The target is the SEC-C motif-containing protein from Kurthia.

Target sequence: MVGRNDPCPCGSGKKYKKCHGKNVNGDITAVVESEITRLKGVFAQHYYQNFNYKLQPRYQAWSQELQHAPHLPEGYLEYAVADTAMYVDEPADWKQYVEQIQADDSVREQVKAVFAEAAEAKFALAEVTGSDENVLNLQDVATGETYVMPISENAKTAKWVFGVIFNDSRVGENGISVAQSTLFIPEALSMVTDIMKAKIENGVTDALELYKAFVEILENDTTDAPVEAKEVTATEEAIVEEDGDADAGEPVEAEEIVEVEEATEEQTFEQEIAALVKAYLTEYNLDATDFVKSVDAYLAETDIKAKKAGAVAAGAILAGQTAGVVPEGGLSKVKDVAEHFDVSSSSLSKYRKEIAEYLAK

Starting minibinder sequence: MEKVIELARNDEYKDFRKALLKAARELMEKIKNSDDDEEMREYIKELSEELFDELDYEVQEKIDVEDLYDFFMQIYNFRPN

The two are predicted to dock like this:
């Protein structure tokens, strides 16, 4: 095996690492990839030099429509404008360049093969349907067509691939490669791709119209936002209907509470909890005698490891309200109850769940 | 994470969706103004805790603070050129 610092076996006189050893292994693949990148760069520079008059108005229009999309910075938009124009919307110059490469005897056959396939580009939204160590499996949202692409660091957590794609059978029969502007959209941005999917179902194919989903997600929600709370004078609808509905007390299974330190407390900790509950009921004039008995029974039967008595008391009040054993008239929102007992909403959540389960017995 | 997305898509939880997207917008503005990864991770932790504390009881039973943290971390890591 040739070492990195040994003379290259090709007879050039250069060290292997500076000749055929640019990558540890796979010299021919690295050379082909480097030449593909260089030749695509030659085309892009030619396009900017000769067709910038087409790109500037397109960029202005895209910037105007997408200026309120914080996900898509100005530097990114330049790439998206260029890629969609030169490969998809007006591909004649790109296809002519590919033909010139086919006719150039100085270009490697492996490089020619890649460019021949890349002449057919399209703009797509594709869903990740699976992955392994080396590839992503994809399905085109509009057509149902399946693709395979190499997995990269930026693609590891992607749920969608969005943008310009090229045919590239080096990965597999339905192989693709991506353009510089192609996005790897994560699951957190699923509500944006929901808008894109709805547009595609209605026959939208235009790239800018699909990109506008990044703006439209913000507009759809802000149009429903309530004005400041100065409309307290609302008439018969002014009966405050709690939007958080207390009867939706289903616990979330992922309630992973940080373990509270074990308290080496005196017998008064349970008495403190009970006293806080009774003080709350008294403050709001709530008659809940059966609830108080249930809380006392819970405290007697349960080994409580809370740091603060207020967290348990807050949990009890909220659980009792959901169970219907605490009358209406007190604080209804979790934030307000947590603030009343000087605890955080997250610290009371465990006890709300536990006491709700206890009360349901 | 899937629980956050599922709730945000549900029309019965419009207030949650609005709060989630407002917090996401605030995060995006912070990203523009910071290039310190450790500061950003602490900011996202605080943002997640603050959002969780303001949620209605019903929502708090369906998701936890770590679900919100994971959601905002995906947004933070989404960096088109």
């Amino acid at each position: 095996m040739v070492g990195r610092n040994d003379p290259c076996p090709c007879g050039s006189g250069k060290k292997y690492k500076k000749c055929h050893g640019k990558n540890v292994n796979g010299d021919i693949t690295a050379v082909v990839e480097s030449e593909i990148t260089r030749l695509k760069g030659v085309f892009a520079q030619h396009y900017y030099q000769n067709f910038n008059y087409k790109l500037q108005p397109r960029y202005q229009a895209w910037s105007q429509e997408l200026q309120h999309a914080p996900h898509l910075p100005e530097g990114y938009l330049e790439y998206a404008v260029a890629d969609t124009a030169m490969y998809v919307d007006e591909p004649a110059d790109w296809k002519q360049y590919v033909e010139q490469i086919q006719a150039d005897d100085s270009v490697r056959e492996q490089v020619k093969a890649v460019f021949a396939e890349a002449a057919e580009a399209k703009f797509a939204l594709a869903e990740v349907t699976g992955s392994d160590e080396n590839v992503l499996n994809l399905q085109d949202v509009a057509t149902g067509e399946t693709y395979v692409m190499p997995i990269s660091e930026n693609a590891k957590t992607a749920k969608w691939v969005f943008g310009v794609i090229f045919n590239d059978s080096r990965v597999g029969e339905n192989g693709i490669s991506v353009a510089q502007s192609t996005l790897f959209i994560p699951e957190a941005l699923s509500m944006v791709t929901d808008i894109m999917k709805a547009k595609i179902e209605n026959g939208v194919t235009d790239a800018l119209e699909l990109y506008k989903a990044f703006v439209e997600i913000l507009e759809n929600d802000t149009t429903d936002a309530p004005v400041e709370a100065k409309e307290v004078t609302a008439t018969e609808e002014a009966i405050v209907e709690e939007d958080g509905d207390a009867d939706a007390g289903e616990p979330v299974e992922a309630e992973e509470i940080v373990e509270v330190e074990e308290a080496t407390e005196e017998q008064t900790f349970e008495q403190e909890i009970a006293a806080l509950v009774k003080a709350y009921l008294t403050e709001y004039n709530l008659d809940a005698t059966d609830f108080v008995k249930s809380v006392d029974a819970y405290l007697a039967e349960t080994d409580i490891k809370a740091k603060k008595a207020g967290a348990v008391a807050a949990g009890a009040i909220l659980a009792g309200q959901t169970a219907g054993v605490v009358p209406e008239g007190g604080l209804s929102k979790v934030k307000d109850v947590a603030e009343h007992f000087d605890v955080s909403s997250s610290s009371l959540s465990k006890y709300r769940k536990e006491i709700a389960e206890y009360l349901a017995k | 994470m899937e629980k956050v997305i599922e709730l945000a898509r549900n029309d019965e939880y419009k207030d949650f969706r609005k709060a989630l997207l407002k917090a996401a917008r605030e995060l995006m503005e912070k990203i523009k103004n910071s290039d310190d990864d450790e500061e950003m991770r602490e900011y996202i932790k605080e943002l997640s805790e603050e959002l969780f504390d303001e949620l209605d009881y019903e929502v708090q039973e369906k998701i936890d603070v770590e679900d919100l943290y994971d959601f905002f971390m995906q947004i933070y890591n989404f960096r088109p050129n």

All structures and binding effects described here are computed predictions that only experiments could confirm.

What happens when the starting binder receives F52V/F78L? The variant shows a large predicted loss. F78, in the binder's C-terminal loop, rests on the target's nonpolar L183, P186 and L189, whereas L78 meets target P7 and Y76 in a different binding pose. Binder position 52, in helix 3, makes no lasting contact either way. Losing the aromatic ring may unseat the loop, though the two substitutions are not tested apart.

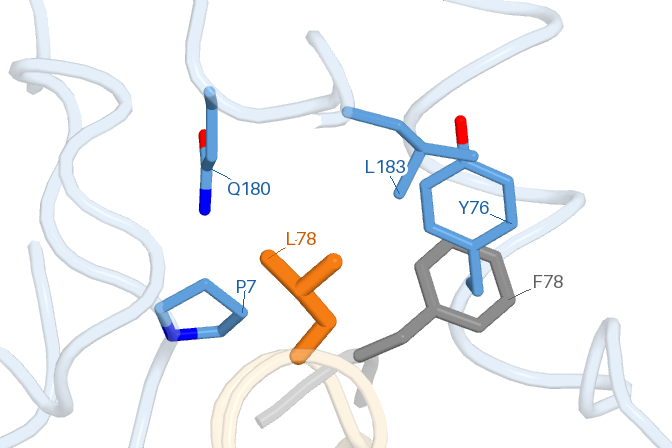
F78L with the old binder laid onto the new pose, showing the old side chain in gray, the new one in orange and target P7, Y76, Q180 and L183 in blue. Each close-up shows one of several predicted models, with close polar atoms joined by dashes; the text follows the consensus of the predictions, so the two can differ.

How does K14E/L21N/F78L compare with the parent, the best design so far? It gives a predicted loss. In binder helix 2, L21 lies against target I217, but the polar N21 only grazes D221 and T222, and position 14 loses a faint contact with target D224. L78 keeps target L189 and trades L183 and P186 for H71 and I185. The binder's tail gains backbone hydrogen bonds to target F184 and N154, apparently too little to offset weaker nonpolar packing.

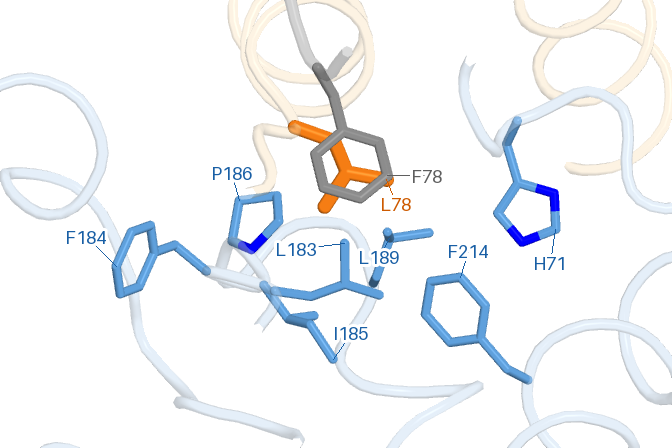
F78L near target H71, L183, F184, I185, P186, L189 and F214.

What does F52H/F78R do? The result is a large predicted loss. No reliable pose emerges, so the new contacts cannot be read. Binder F52 has no stable target contact to lose, while arginine at 78 would bring a charge to the nonpolar patch that held the phenylalanine, making it the likelier cause.

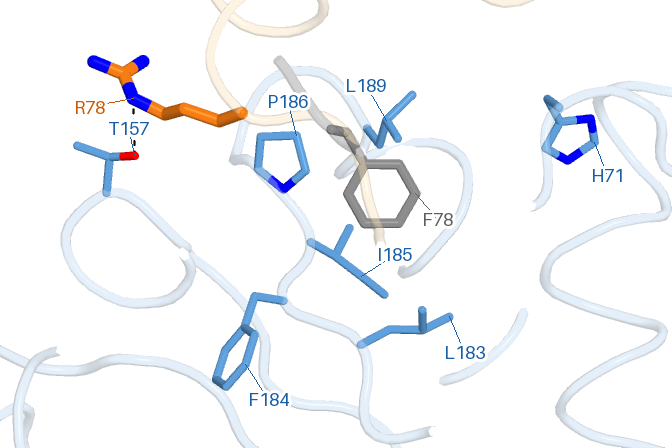
F78R with target H71, T157 and L183 through P186, along with L189.

How does the binder respond to R9Q/D53Q/Y57Q? A predicted loss follows. R9, in binder helix 1, forms a salt bridge with target D194, which the neutral Q9 merely brushes. D53 in helix 3 loses slight contacts with target S344 and S346, and position 57 in helix 4 has no steady partner before or after. The missing charge pair is a plausible cause, although the pose also shifts and binder A8 leaves target M191.

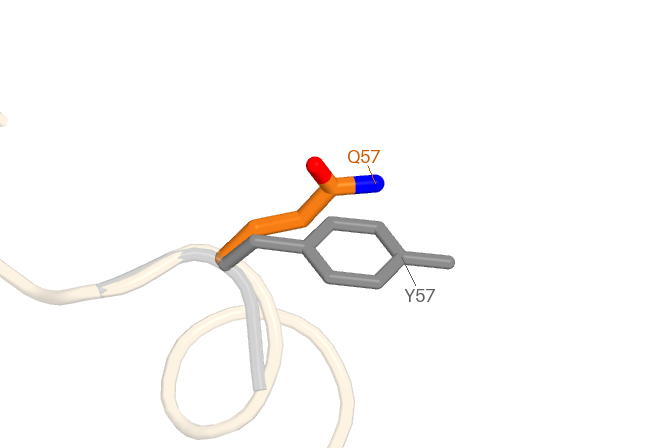
Y57Q with the old binder laid onto the new pose and no target residue near enough to draw.

What is the effect of K14Y/R17H? This variant brings a predicted loss. In binder helix 2, Y14 finds a contact with target P226. R17, however, both lies along target M191 and forms a salt bridge with D221, while H17 scarcely reaches M191. Histidine is shorter and usually uncharged, so it probably cannot do either job well.

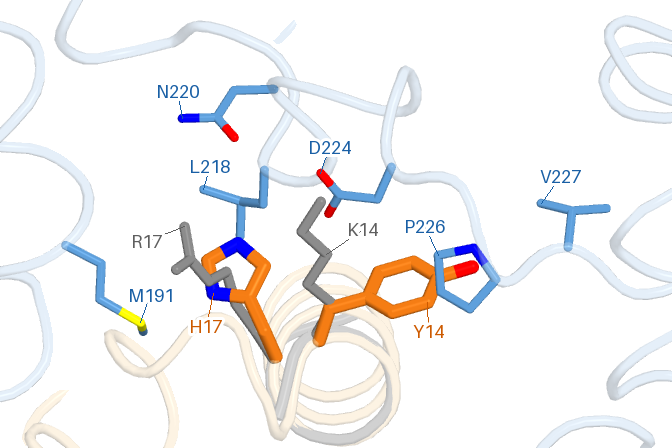
R17H and K14Y with the old binder laid onto the new pose, beside target M191, L218, N220, D224, P226 and V227.

What comes of N33E/Q74D/P80A? The outcome is a predicted gain, and this variant becomes the parent. In the binder's tail, A80 keeps proline's contact with target Y76, gives up L183 and adds a backbone hydrogen bond to N154. Replacing proline frees a backbone NH and loosens the chain, which may help the tail settle. D74, in helix 5, retains glutamine's hydrogen bonds to the backbone of target E187 and A188, and position 33 in helix 2 has no steady contact. As the pose shifts, binder R25 and E29 also reach target P70. No single substitution can be given the credit.

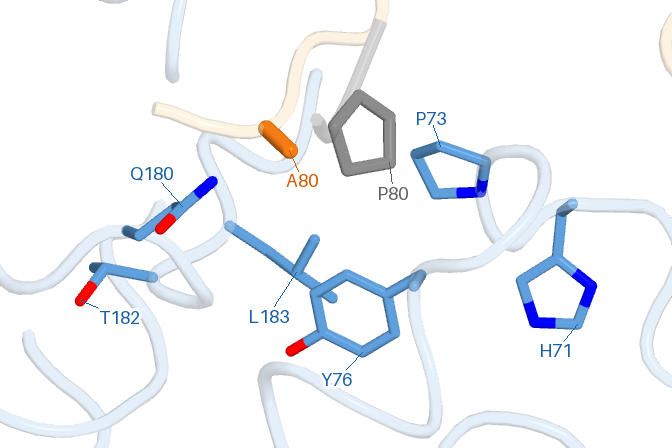
P80A among target H71, P73, Y76, Q180, T182 and L183.

How does R9L/E46Y/E61Q fare against this parent? It registers a predicted loss. Binder L9 rests on target M191 but gives up the salt bridge to D194, while positions 46 and 61, in helices 3 and 4, have no stable partners in either form. Both variants that replace R9 lose ground, suggesting that neither a neutral polar group nor a nonpolar contact makes up for its charge.

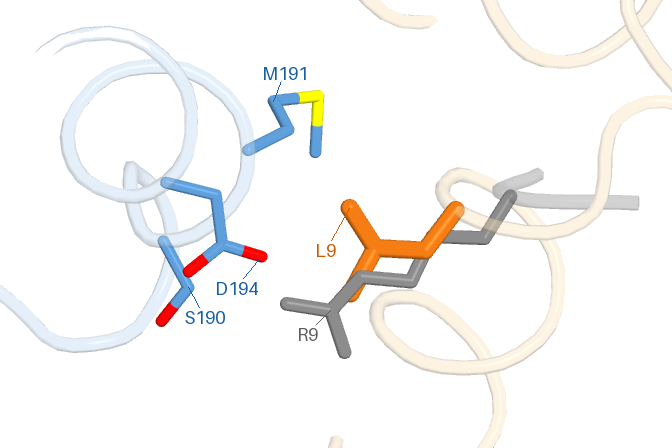
R9L beside target S190, M191 and D194.

What changes with E2R/F52H/F71L? Predicted binding is about the same. In binder helix 1, R2 turns a like-charge encounter with target E187 into a salt bridge, and in helix 5, L71 touches target A188 as phenylalanine does. Binder I5 and R17 lose contacts with target A188 and M191, respectively, which may cancel the benefit. H52 has no steady contact, and its tolerance here further implicates F78R in the earlier loss.

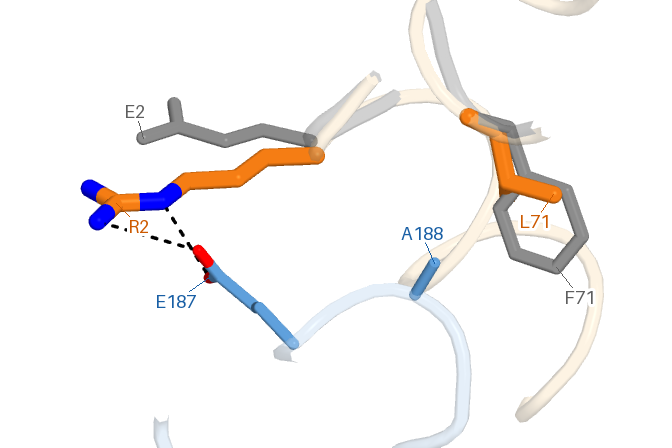
E2R and F71L with the old binder laid onto the new pose, near target E187 and A188.

Where does I5L/E54Q/Q60N leave the design? There is no clear predicted gain or loss. Binder L5 keeps isoleucine's contact with target E187 but not A188. Two positions without steady partners now reach the target: Q54 in helix 3 skims K333 and K335, and N60 in helix 4 touches V334 and hydrogen bonds to R352. Extra contacts at this separate patch do not by themselves ensure a gain.

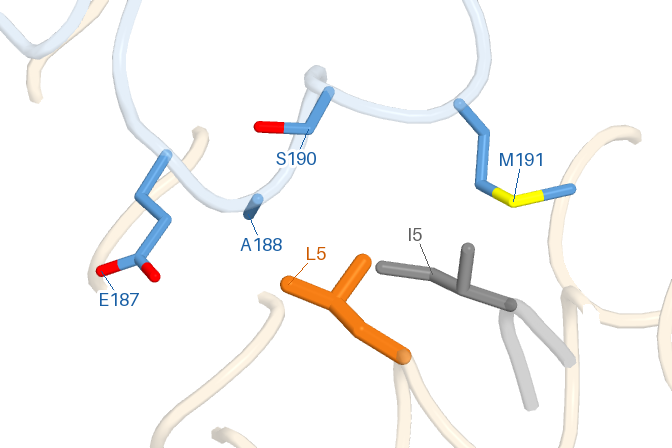
I5L next to target E187, A188, S190 and M191.

What does Y13F/D74N yield? The prediction is essentially unchanged. Binder position 13, in a loop, has no lasting contact with either ring. N74 makes the same hydrogen bonds as D74 to the backbone of target E187 and A188. Glutamine, aspartate and asparagine all form these bonds, so the site appears to need a hydrogen-bonding group more than a charge.

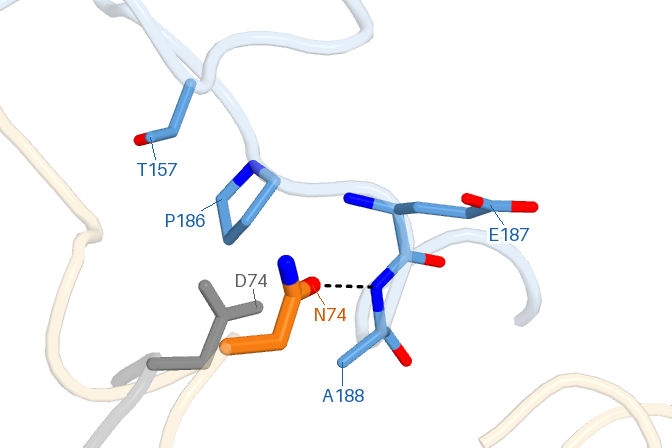
D74N with target T157, P186, E187 and A188.

How is D53T/N81F received? A predicted loss results. The parent's terminal N81 nestles against target V178, A179, Q180, T182 and F184, hydrogen bonding to the backbones of A179 and T182. F81 makes only glancing contacts, and binder A80 loses its bond to target N154. Position 53 has no steady contact either way, so the likely explanation is that a bulky ring cannot take over asparagine's polar fit.

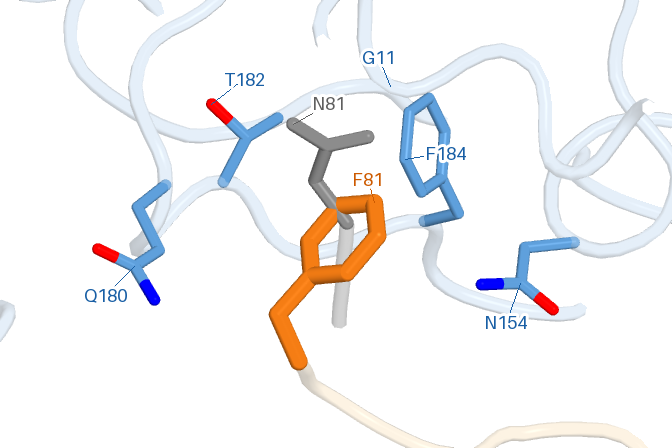
N81F with the old binder laid onto the new pose, near target G11, N154, Q180, T182 and F184.

What follows from L21E/K32A/N81H? This variant suffers a large predicted loss. Binder L21 lies on target M191 and I217, a nonpolar surface that the charged E21 hardly touches. A32 lacks the amine with which K32, also in helix 2, hydrogen bonds to the backbone of target P70 and L72. H81 keeps none of asparagine's contacts. Three attachment points weaken together, which may explain the size of the loss, but their shares are unknown.

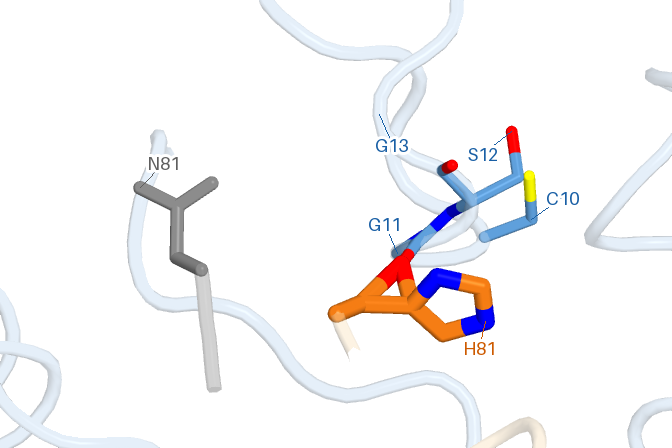
N81H with the old binder laid onto the new pose, beside target C10, G11, S12 and G13.

What difference does M28L/F52L make? Predicted binding holds roughly level. In binder helix 2, M28 touches target H71, L189 and L218, while L28 touches P70 and H71. Position 52 again has no stable partner. Leucine preserves the nonpolar character of both positions, which may be enough here.

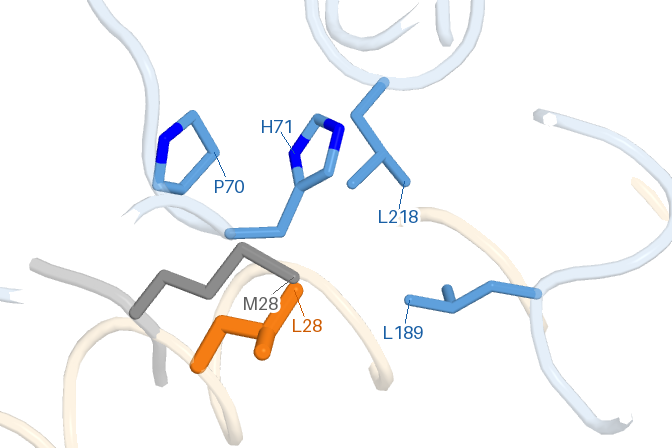
M28L among target P70, H71, L189 and L218.

What happens with E66L/I75V? The variant earns a predicted gain and replaces the parent. Both positions lie in binder helix 5, and their own contacts do not explain the result: 66 has no steady partner, and V75 only brushes the target A188 and L189 on which I75 rests. The pose shifts, however, bringing binder K18 onto target D221 and binder R25 onto target H71 and into a salt bridge with E219. The smaller valine may let helix 2 seat better, but its effect is not separated from that of E66L.

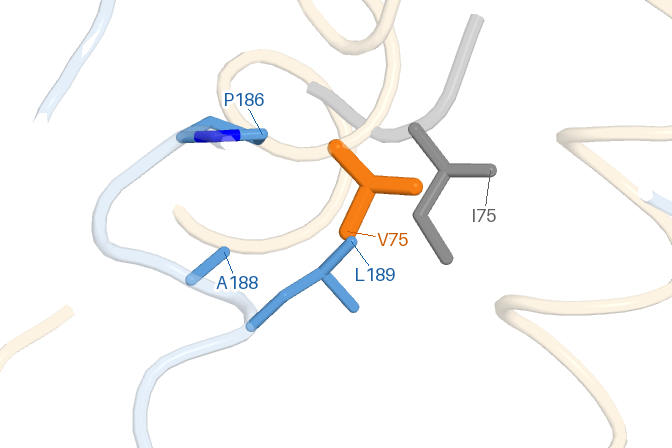
I75V beside target P186, A188 and L189.

That variant is the best design overall, carrying N33E/E66L/Q74D/I75V/P80A, with a predicted gain over the start and a confidently modelled interface.

Final sequence: MEKVIELARNDEYKDFRKALLKAARELMEKIKESDDDEEMREYIKELSEELFDELDYEVQEKIDVLDLYDFFMDVYNFRAN

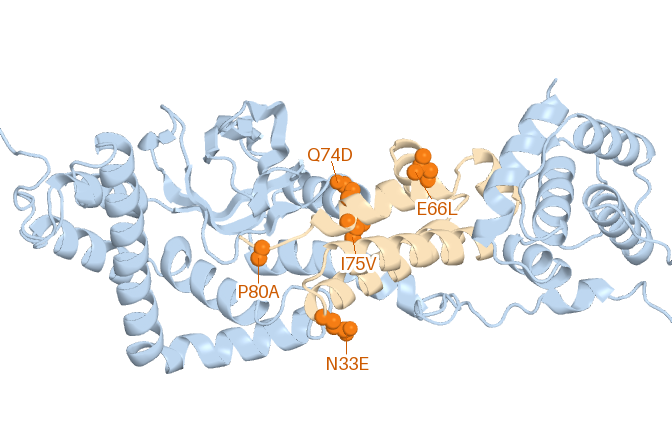
The whole final complex, with the target pale blue, the binder pale orange and side chains that differ from the start as orange spheres.

For this target, the predictions favor a nonpolar center surrounded by salt bridges and hydrogen bonds to backbone. The binder does best with phenylalanine at 78, on the target patch around L183, P186 and L189, and leucine at 21, on target M191. Binder R9 and R17 supply long, positive side chains for target D194 and D221, and R25 pairs with E219 in the final model. Binder K32 and a polar residue at 74 reach the target's backbone, while A80 and N81 fasten the tail at target N154, A179 and T182. Valine at binder position 75 accompanies a gain, and positions 2, 5, 13, 28, 52 and 71 tolerate at least some change.

The predictions disfavor leucine or arginine at binder position 78, polar or charged residues at 21, loss of arginine at 9 or 17, and rings at 81. Because every variant combines substitutions, these preferences are inferences, firmest where several variants agree.